Q: The target is a bacterial histidine kinase/DNA gyrase/HSP90 family ATPase: MKSELHVPSDLSFINIVENWLLGCLQLHLGESVDWTKQSSLLRLVLIEAYSNAVRHAHKEKLNLPILLRLELKGRDLSIEIWDHGEGFDLSTYFPPNPLDRQEGGYGWLIMNRLMDKVEYKLQVNGANCLKLETTLTELLPDVLRD

The starting design is a 92-residue minibinder: VEPFDAKGLAVVEVTLFDEDGNKLGQVRRWDKDPLMAVAMADNVLRAFFAEKISSVYGIAIKFSSEEEYKEAEELVAKLLEKYKAKIKELHQ

The predicted pose of the binder on its target:
């Protein structure tokens, strides 16, 4: 299963982005996944990923749309978020210094903690790609009785 | 961005336009089941219109598959008519 979404570089579209991701997954996987748990984790990752993409696009003074892609192979989820900003070289990442930061800068740690793989590729055909991968846990029929 | 391979898949593409005819938003859905591709596109359209984005002035829906699928084509036509009416209501 595959889908793409283009939206304006604007945080007010976050609900549309969340409904796109979760709607695609829920309609495809149905009740085979614990959506109470999985939806909370995916929303947290998605808000961090999307807000970074929007911030990068604005910093470059370009109002180009954000492209989101998803692919689901069985239970293997891949999400891509494409932005046209400067990006961030993940290979030089340092943990936030509490004295130098108020809030933010923890998004990369959150994503890496919650996803099986987080990869950020700079300047792929003039855009940056954040790729997130995880395997969705199957909710097996409960062998525990009433 | 490398395009998804569409071999053996149905594809639904929805594009929303602003007053000037520029793309405001777009969703594409690839699925082996043509009806599921259309249903997923409708789910995203419902989210767009729930947000009451007043800059939406136009809509296009494209459907393609390797084999003819009349039921999906009929559903696409109904969705297009539905959302054209919603756009008209949005701007009175």
């Amino acid at each position: 299963m595959k889908s793409e979404l283009h939206v304006p570089s604007d945080l007010s579209f976050i609900n549309i982005v969340e409904n796109w991701l979760l709607g695609c997954l829920q309609l495809h996987l149905g009740e085979s996944v614990d959506w109470t748990k999985q939806s909370s984790l995916l929303r947290l990752v998605l808000i961090e990923a999307y807000s970074n993409a929007v911030r990068h696009a604005h910093k470059e003074k370009l109002n180009l749309p954000i492209l989101l892609r998803l692919e689901l192979k069985g239970r293997d989820l891949s999400i891509e978020i494409w932005d046209h900003g400067e990006g961030f070289d993940l290979s030089t990442y340092f943990p936030p210094n509490p004295l130098d930061r108020q809030e933010g800068g923890y998004g990369w740690l959150i994503m890496n903690r919650l996803m099986d793989k987080v990869e950020y590729k700079l300047q792929v055909n003039g855009a940056n790609c954040l790729k997130l991968e995880t395997t969705l846990t199957e909710l097996l029929p409960d062998v525990l009785r009433d | 961005v490398e395009p998804f391979d569409a071999k053996g898949l149905a594809v639904v593409e929805v594009t929303l336009f602003d007053e000037d005819g520029n793309k405001l938003g777009q969703v594409r859905r690839w699925d082996k089941d043509p009806l599921m591709a259309v249903a997923m596109a409708d789910n995203v359209l419902r989210a767009f219109f729930a947000e009451k984005i007043s800059s939406v002035y136009g809509i296009a829906i494209k459907f393609s598959s390797e084999e003819e699928y009349k039921e999906a084509e009929e559903l696409v036509a109904k969705l297009l008519e539905k959302y054209k009416a919603k756009i008209k209501e949005l701007h009175q």

Where do they meet?

A: The binder's second strand pairs with a target strand at K2, E4 and H6. Its first helix lies across target F13, I16, N19, W20, C24 and L27, a largely hydrophobic surface, and its N-terminal loop reaches target L67, R69 and W82. All structures and binding effects here come from predictions of the complex, not from measurements.

Q: What does G25→I do, on the binder's second strand?

A: This mutant ranks better than the start. Glycine only grazes target H6, whereas isoleucine rests against target F13 and I16. It probably helps by covering these hydrophobic groups, and its branched side chain also suits a strand. The mutant becomes the reference, the design on which further mutations are made and judged.

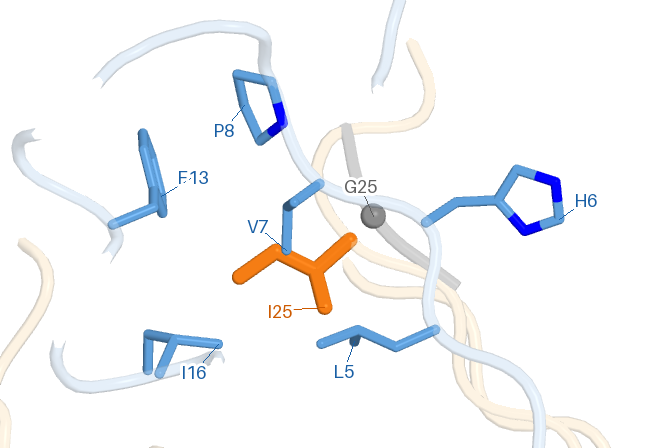
Binder G25→I, with the old residue gray, the new one orange and target residues, including H6, F13 and I16, blue. Each close-up shows one of several predicted models, with close polar atoms joined by dashes; the discussion ignores those that don't recur across predictions.

Q: And I25→R at the same position?

A: Computed binding drops sharply. Isoleucine sits against target F13 and I16, but with arginine the binder has no reliable placement, so new contacts can't be read. A long, charged side chain is probably a poor match for that nonpolar patch.

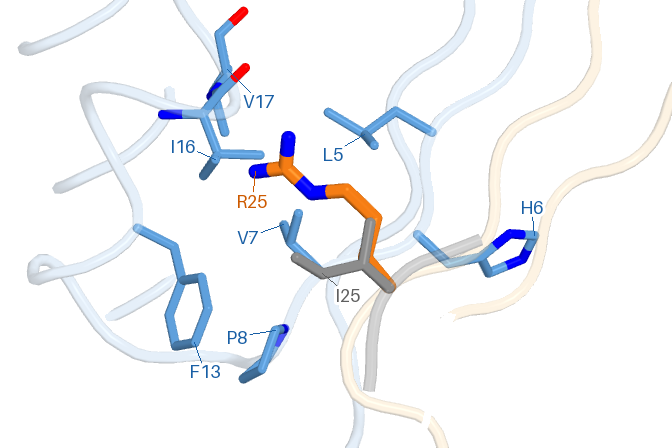
Binder I25→R, overlaid on the reference pose, near target F13, I16 and V17.

Q: What about its neighbor, L24→Y?

A: It ranks far worse. Leucine lies against target P8 and F13, while the tyrosine mutant yields no trustworthy arrangement of the complex. The larger ring and its hydroxyl may not fit there, though that is only an inference. Leucine stays.

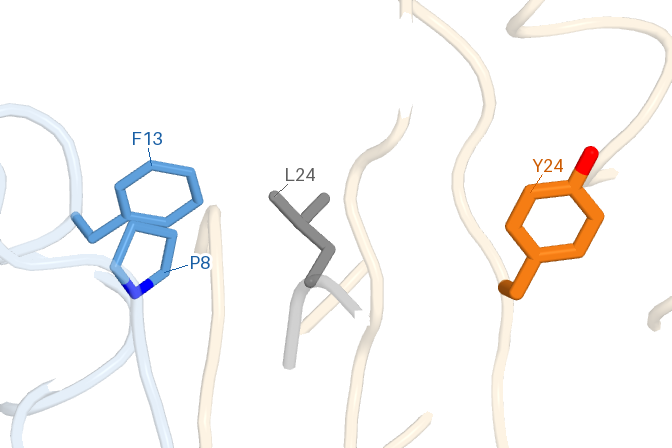
Binder L24→Y, overlaid on the reference pose, beside target P8 and F13.

Q: How does I25→D fare?

A: It comes out far behind in the prediction, and the binder's position is again uncertain. Aspartate would put a charge where isoleucine meets target F13 and I16. Since a short negative side chain and a long positive one both fare badly, the likely need is for nonpolar surface. The reference keeps isoleucine.

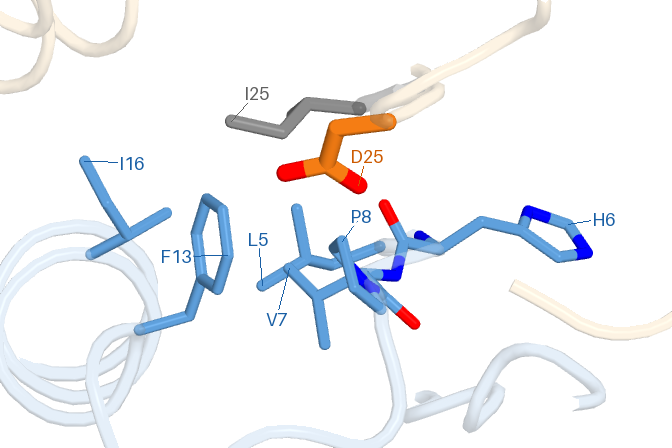
Binder I25→D, overlaid on the reference pose, near target H6, F13 and I16.

Q: Farther along that strand, what happens with W30→R?

A: The mutant is predicted to bind more weakly. Tryptophan lies across target K2, S3 and E4. Arginine keeps the backbone hydrogen bond to target K2 but packs against that lysine alone, bringing like charges together. Binder V1 and F4 also lose contact with target R69. Repulsion and lost packing plausibly outweigh the contacts gained elsewhere, such as binder V27 with target L5.

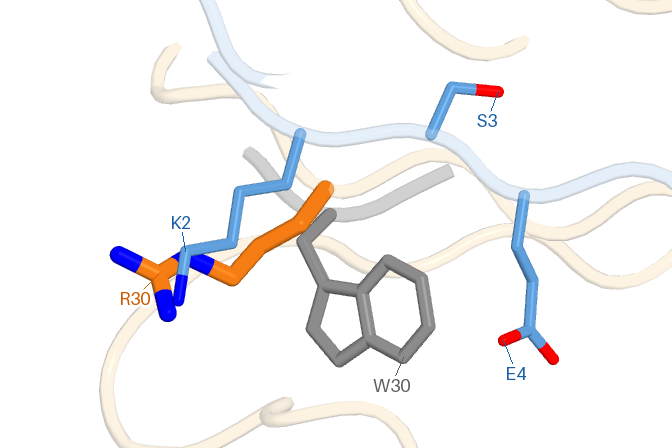
Binder W30→R beside target K2, S3 and E4.

Q: What does F4→K do in the N-terminal loop?

A: Computed binding goes down. Phenylalanine nestles against target K2, E4 and R69, while lysine finds no lasting partner, and binder V1 loses touch with target L67. Charged residues have hydrocarbon stems on which a ring can rest. Lysine probably covers them less well and may be repelled by the two positive ones.

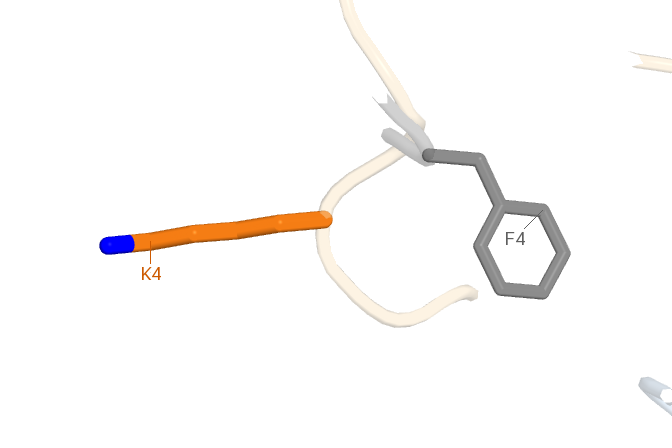
Binder F4→K, with the earlier binder overlaid on the mutant's pose.

Q: And F48→Y, in the first helix?

A: By the model, it is less likely to bind. Phenylalanine touches target I16 and W20, and tyrosine retains only I16. The sole chemical difference is a hydroxyl, which may be costly to bury against this hydrophobic surface.

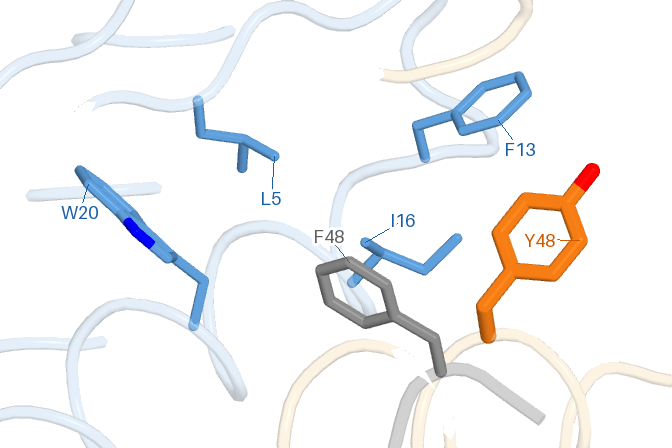
Binder F48→Y among target L5, F13, I16 and W20.

Q: Back on the second strand, how does W30→Y do?

A: It comes out ahead in the prediction. Tyrosine gives up tryptophan's contact with target S3, but keeps the backbone bond to target K2, still lies against K2 and E4, and adds a hydrogen bond to E4. An aromatic ring with a polar tip seems to suit this charged stretch. Shifts nearby may matter too: binder F4 gains a backbone hydrogen bond to target E4 and contact with target L70, while binder E2 and D5 lose their hydrogen bonds to the target. This is the new reference, carrying G25→I and W30→Y.

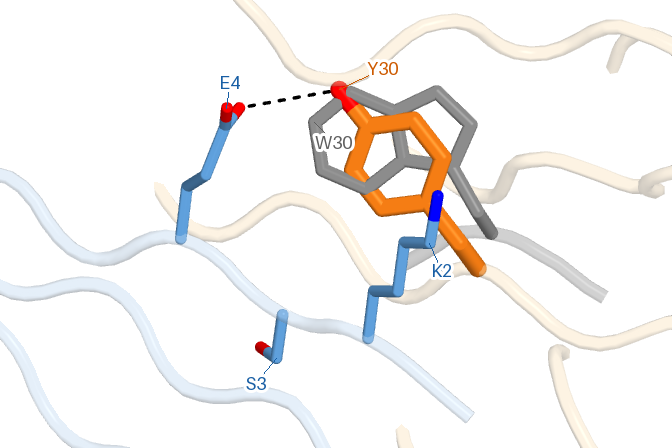
Binder W30→Y beside target K2, S3 and E4.

Q: On that background, what does F48→M do?

A: It ranks about the same. Methionine touches target I16, just as phenylalanine does in this reference, although binder V27 and E51 lose contact with target W20 and I16, respectively. Taken with the tyrosine result, this suggests that being nonpolar matters more here than being aromatic. Phenylalanine is retained.

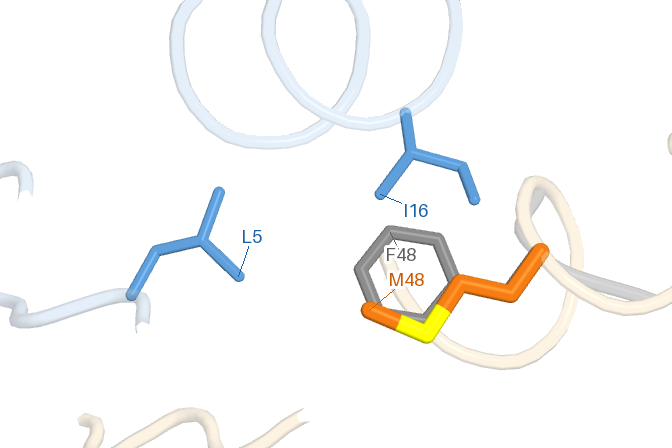
Binder F48→M near target L5 and I16.

Q: What about M36→I, earlier in that helix?

A: The prediction puts it behind. Methionine reaches target H28, but the shorter, branched isoleucine makes no consistent contact. Binder R29 also loses its hydrogen bonds to target S3 and the backbone of target W20. Some packing appears elsewhere, apparently too little to compensate, so reach may be what counts here.

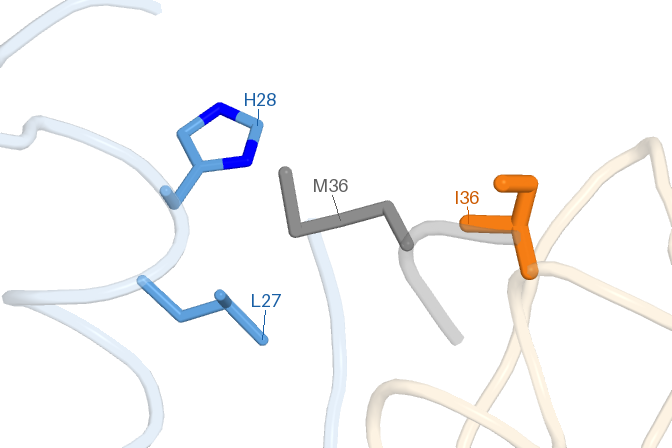
Binder M36→I near target L27 and H28.

Q: One helical turn along, how does M40→L compare?

A: Computed binding is essentially unchanged. Methionine contacts target M1 and C24, leucine contacts target C24 and L27, and binder E51 picks up a hydrogen bond to target N19. It looks like an even trade between hydrophobic side chains, and the mutation isn't carried forward.

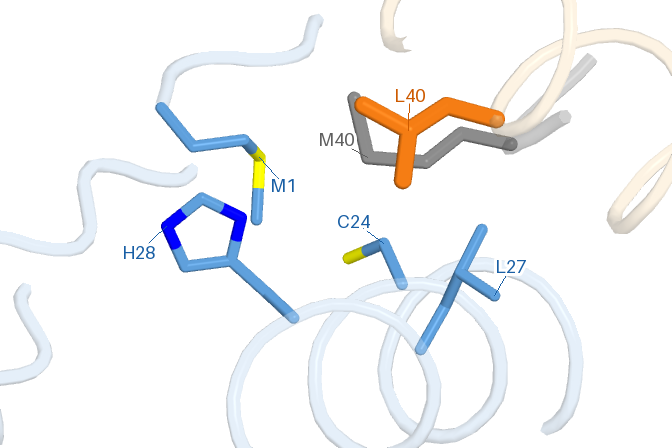
Binder M40→L among target M1, C24, L27 and H28.

Q: And F4→I in the loop?

A: It comes out level in the prediction, so the reference stands. Isoleucine stays against target E4 and R69 but loses target K2 and L70 and the backbone hydrogen bond to target E4. The backbone of binder E2 regains its bond to target R69. Given the lysine result, a hydrophobic side chain seems useful here, though it needn't be a ring.

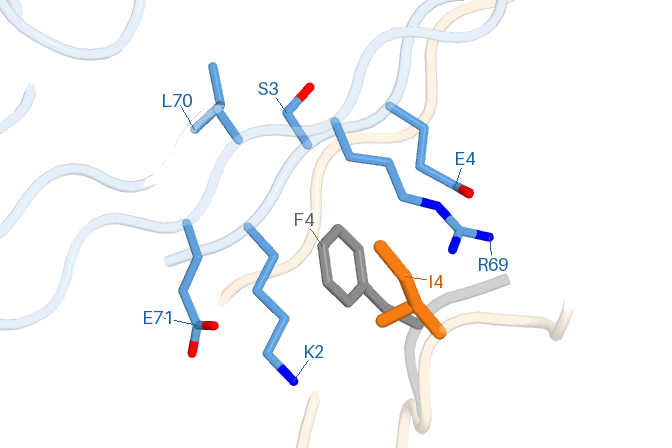
Binder F4→I near target K2, E4, R69 and L70.

Q: What does V27→H do on the second strand?

A: Predicted binding is weaker. Valine touches target W20, whereas histidine meets target L5 instead. Binder I25 gains contacts, but binder F4, L9 and R28 each lose some packing. The bigger, more polar ring may sit awkwardly in this hydrophobic spot and shift its surroundings.

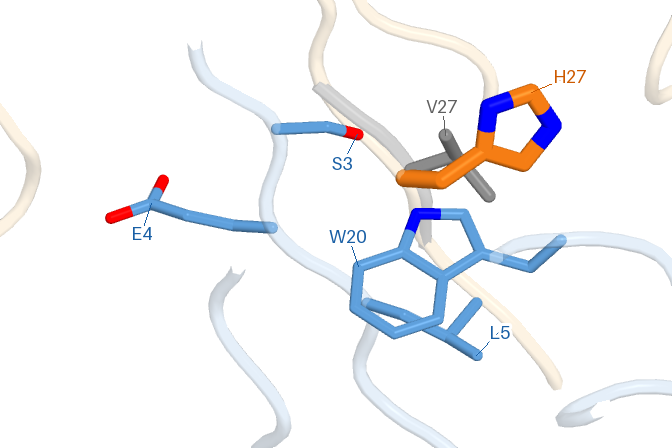
Binder V27→H near target S3, E4, L5 and W20.

Q: How about N43→L in the first helix?

A: This one ranks worse. Asparagine fits against target G23 and L27, and leucine keeps only L27. Contacts in the binder's N-terminal loop reshuffle, and binder R29 loses its hydrogen bond to target S3. The cause is hard to single out, but shape may matter more here than added hydrophobicity.

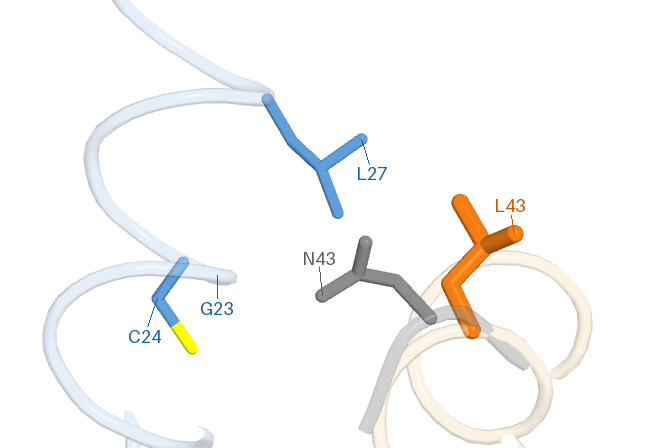
Binder N43→L beside target G23, C24 and L27.

Q: What happens with E2→Q, near the N-terminus?

A: The ranking hardly moves. Glutamate and glutamine both merely brush target E4 and R69, so the charge probably contributes little. Glutamate stays.

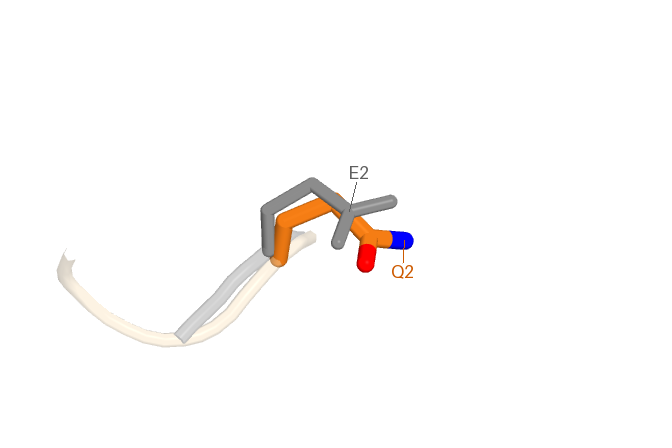
Binder E2→Q in close-up.

Q: And V1→I next to it?

A: By the model, it is about as likely to bind as the reference. Both side chains touch target L67 and W82, though isoleucine loses target R69. The extra carbon brings no evident benefit, and valine is kept.

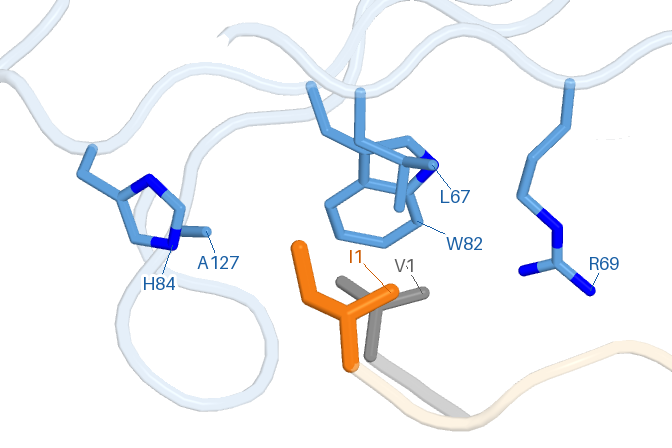
Binder V1→I near target L67, R69 and W82.

Q: What does Q26→E do on the second strand?

A: Computed binding holds steady. Either residue pairs with target H6 through the backbone, which probably explains the tolerance. Glutamate adds packing against that histidine, while binder V27 loses target W20. The reference is unchanged.

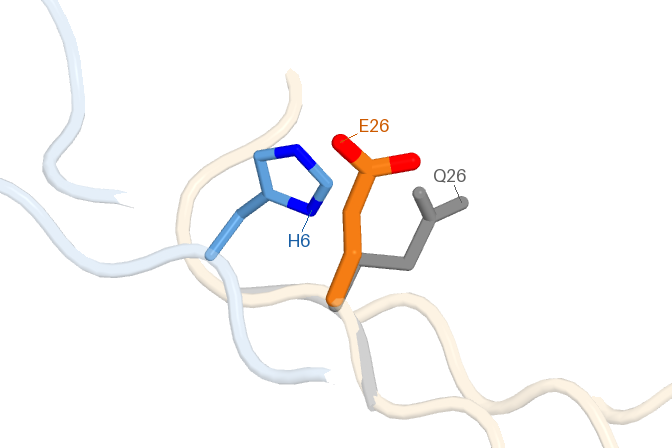
Binder Q26→E beside target H6.

Q: Which design is best overall, and what does this target want from a binder?

A: The design with G25→I and W30→Y is best, ranking far better than the start, with a confidently predicted interface: VEPFDAKGLAVVEVTLFDEDGNKLIQVRRYDKDPLMAVAMADNVLRAFFAEKISSVYGIAIKFSSEEEYKEAEELVAKLLEKYKAKIKELHQ

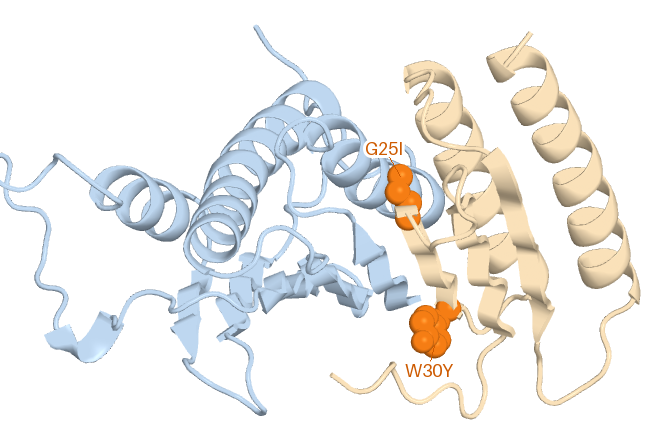
The final complex, with the target pale blue, the binder pale orange and the side chains that differ from the start as orange spheres.

A: The predictions favor a binder strand paired with the backbone of target K2, E4 and H6, and hydrophobic cover for target P8, F13, I16 and W20. On that binder strand they prefer leucine at 24, isoleucine at 25 and valine at 27, with tyrosine at 30 to pack and hydrogen-bond at target E4. Binder R28 adds a salt bridge to that glutamate, though no mutant tests its worth.

In the binder's helix, they favor methionine's reach at 36, asparagine over leucine at 43, methionine or leucine at 40, and phenylalanine or methionine at 48. In its N-terminal loop, position 4 does well with phenylalanine or isoleucine. Binder positions 1, 2 and 26 tolerate the conservative mutations tried.

What the predictions disfavor most is a charge at binder position 25 or tyrosine at 24. They also count against lysine at 4, arginine at 30, histidine at 27, isoleucine at 36 and tyrosine at 48.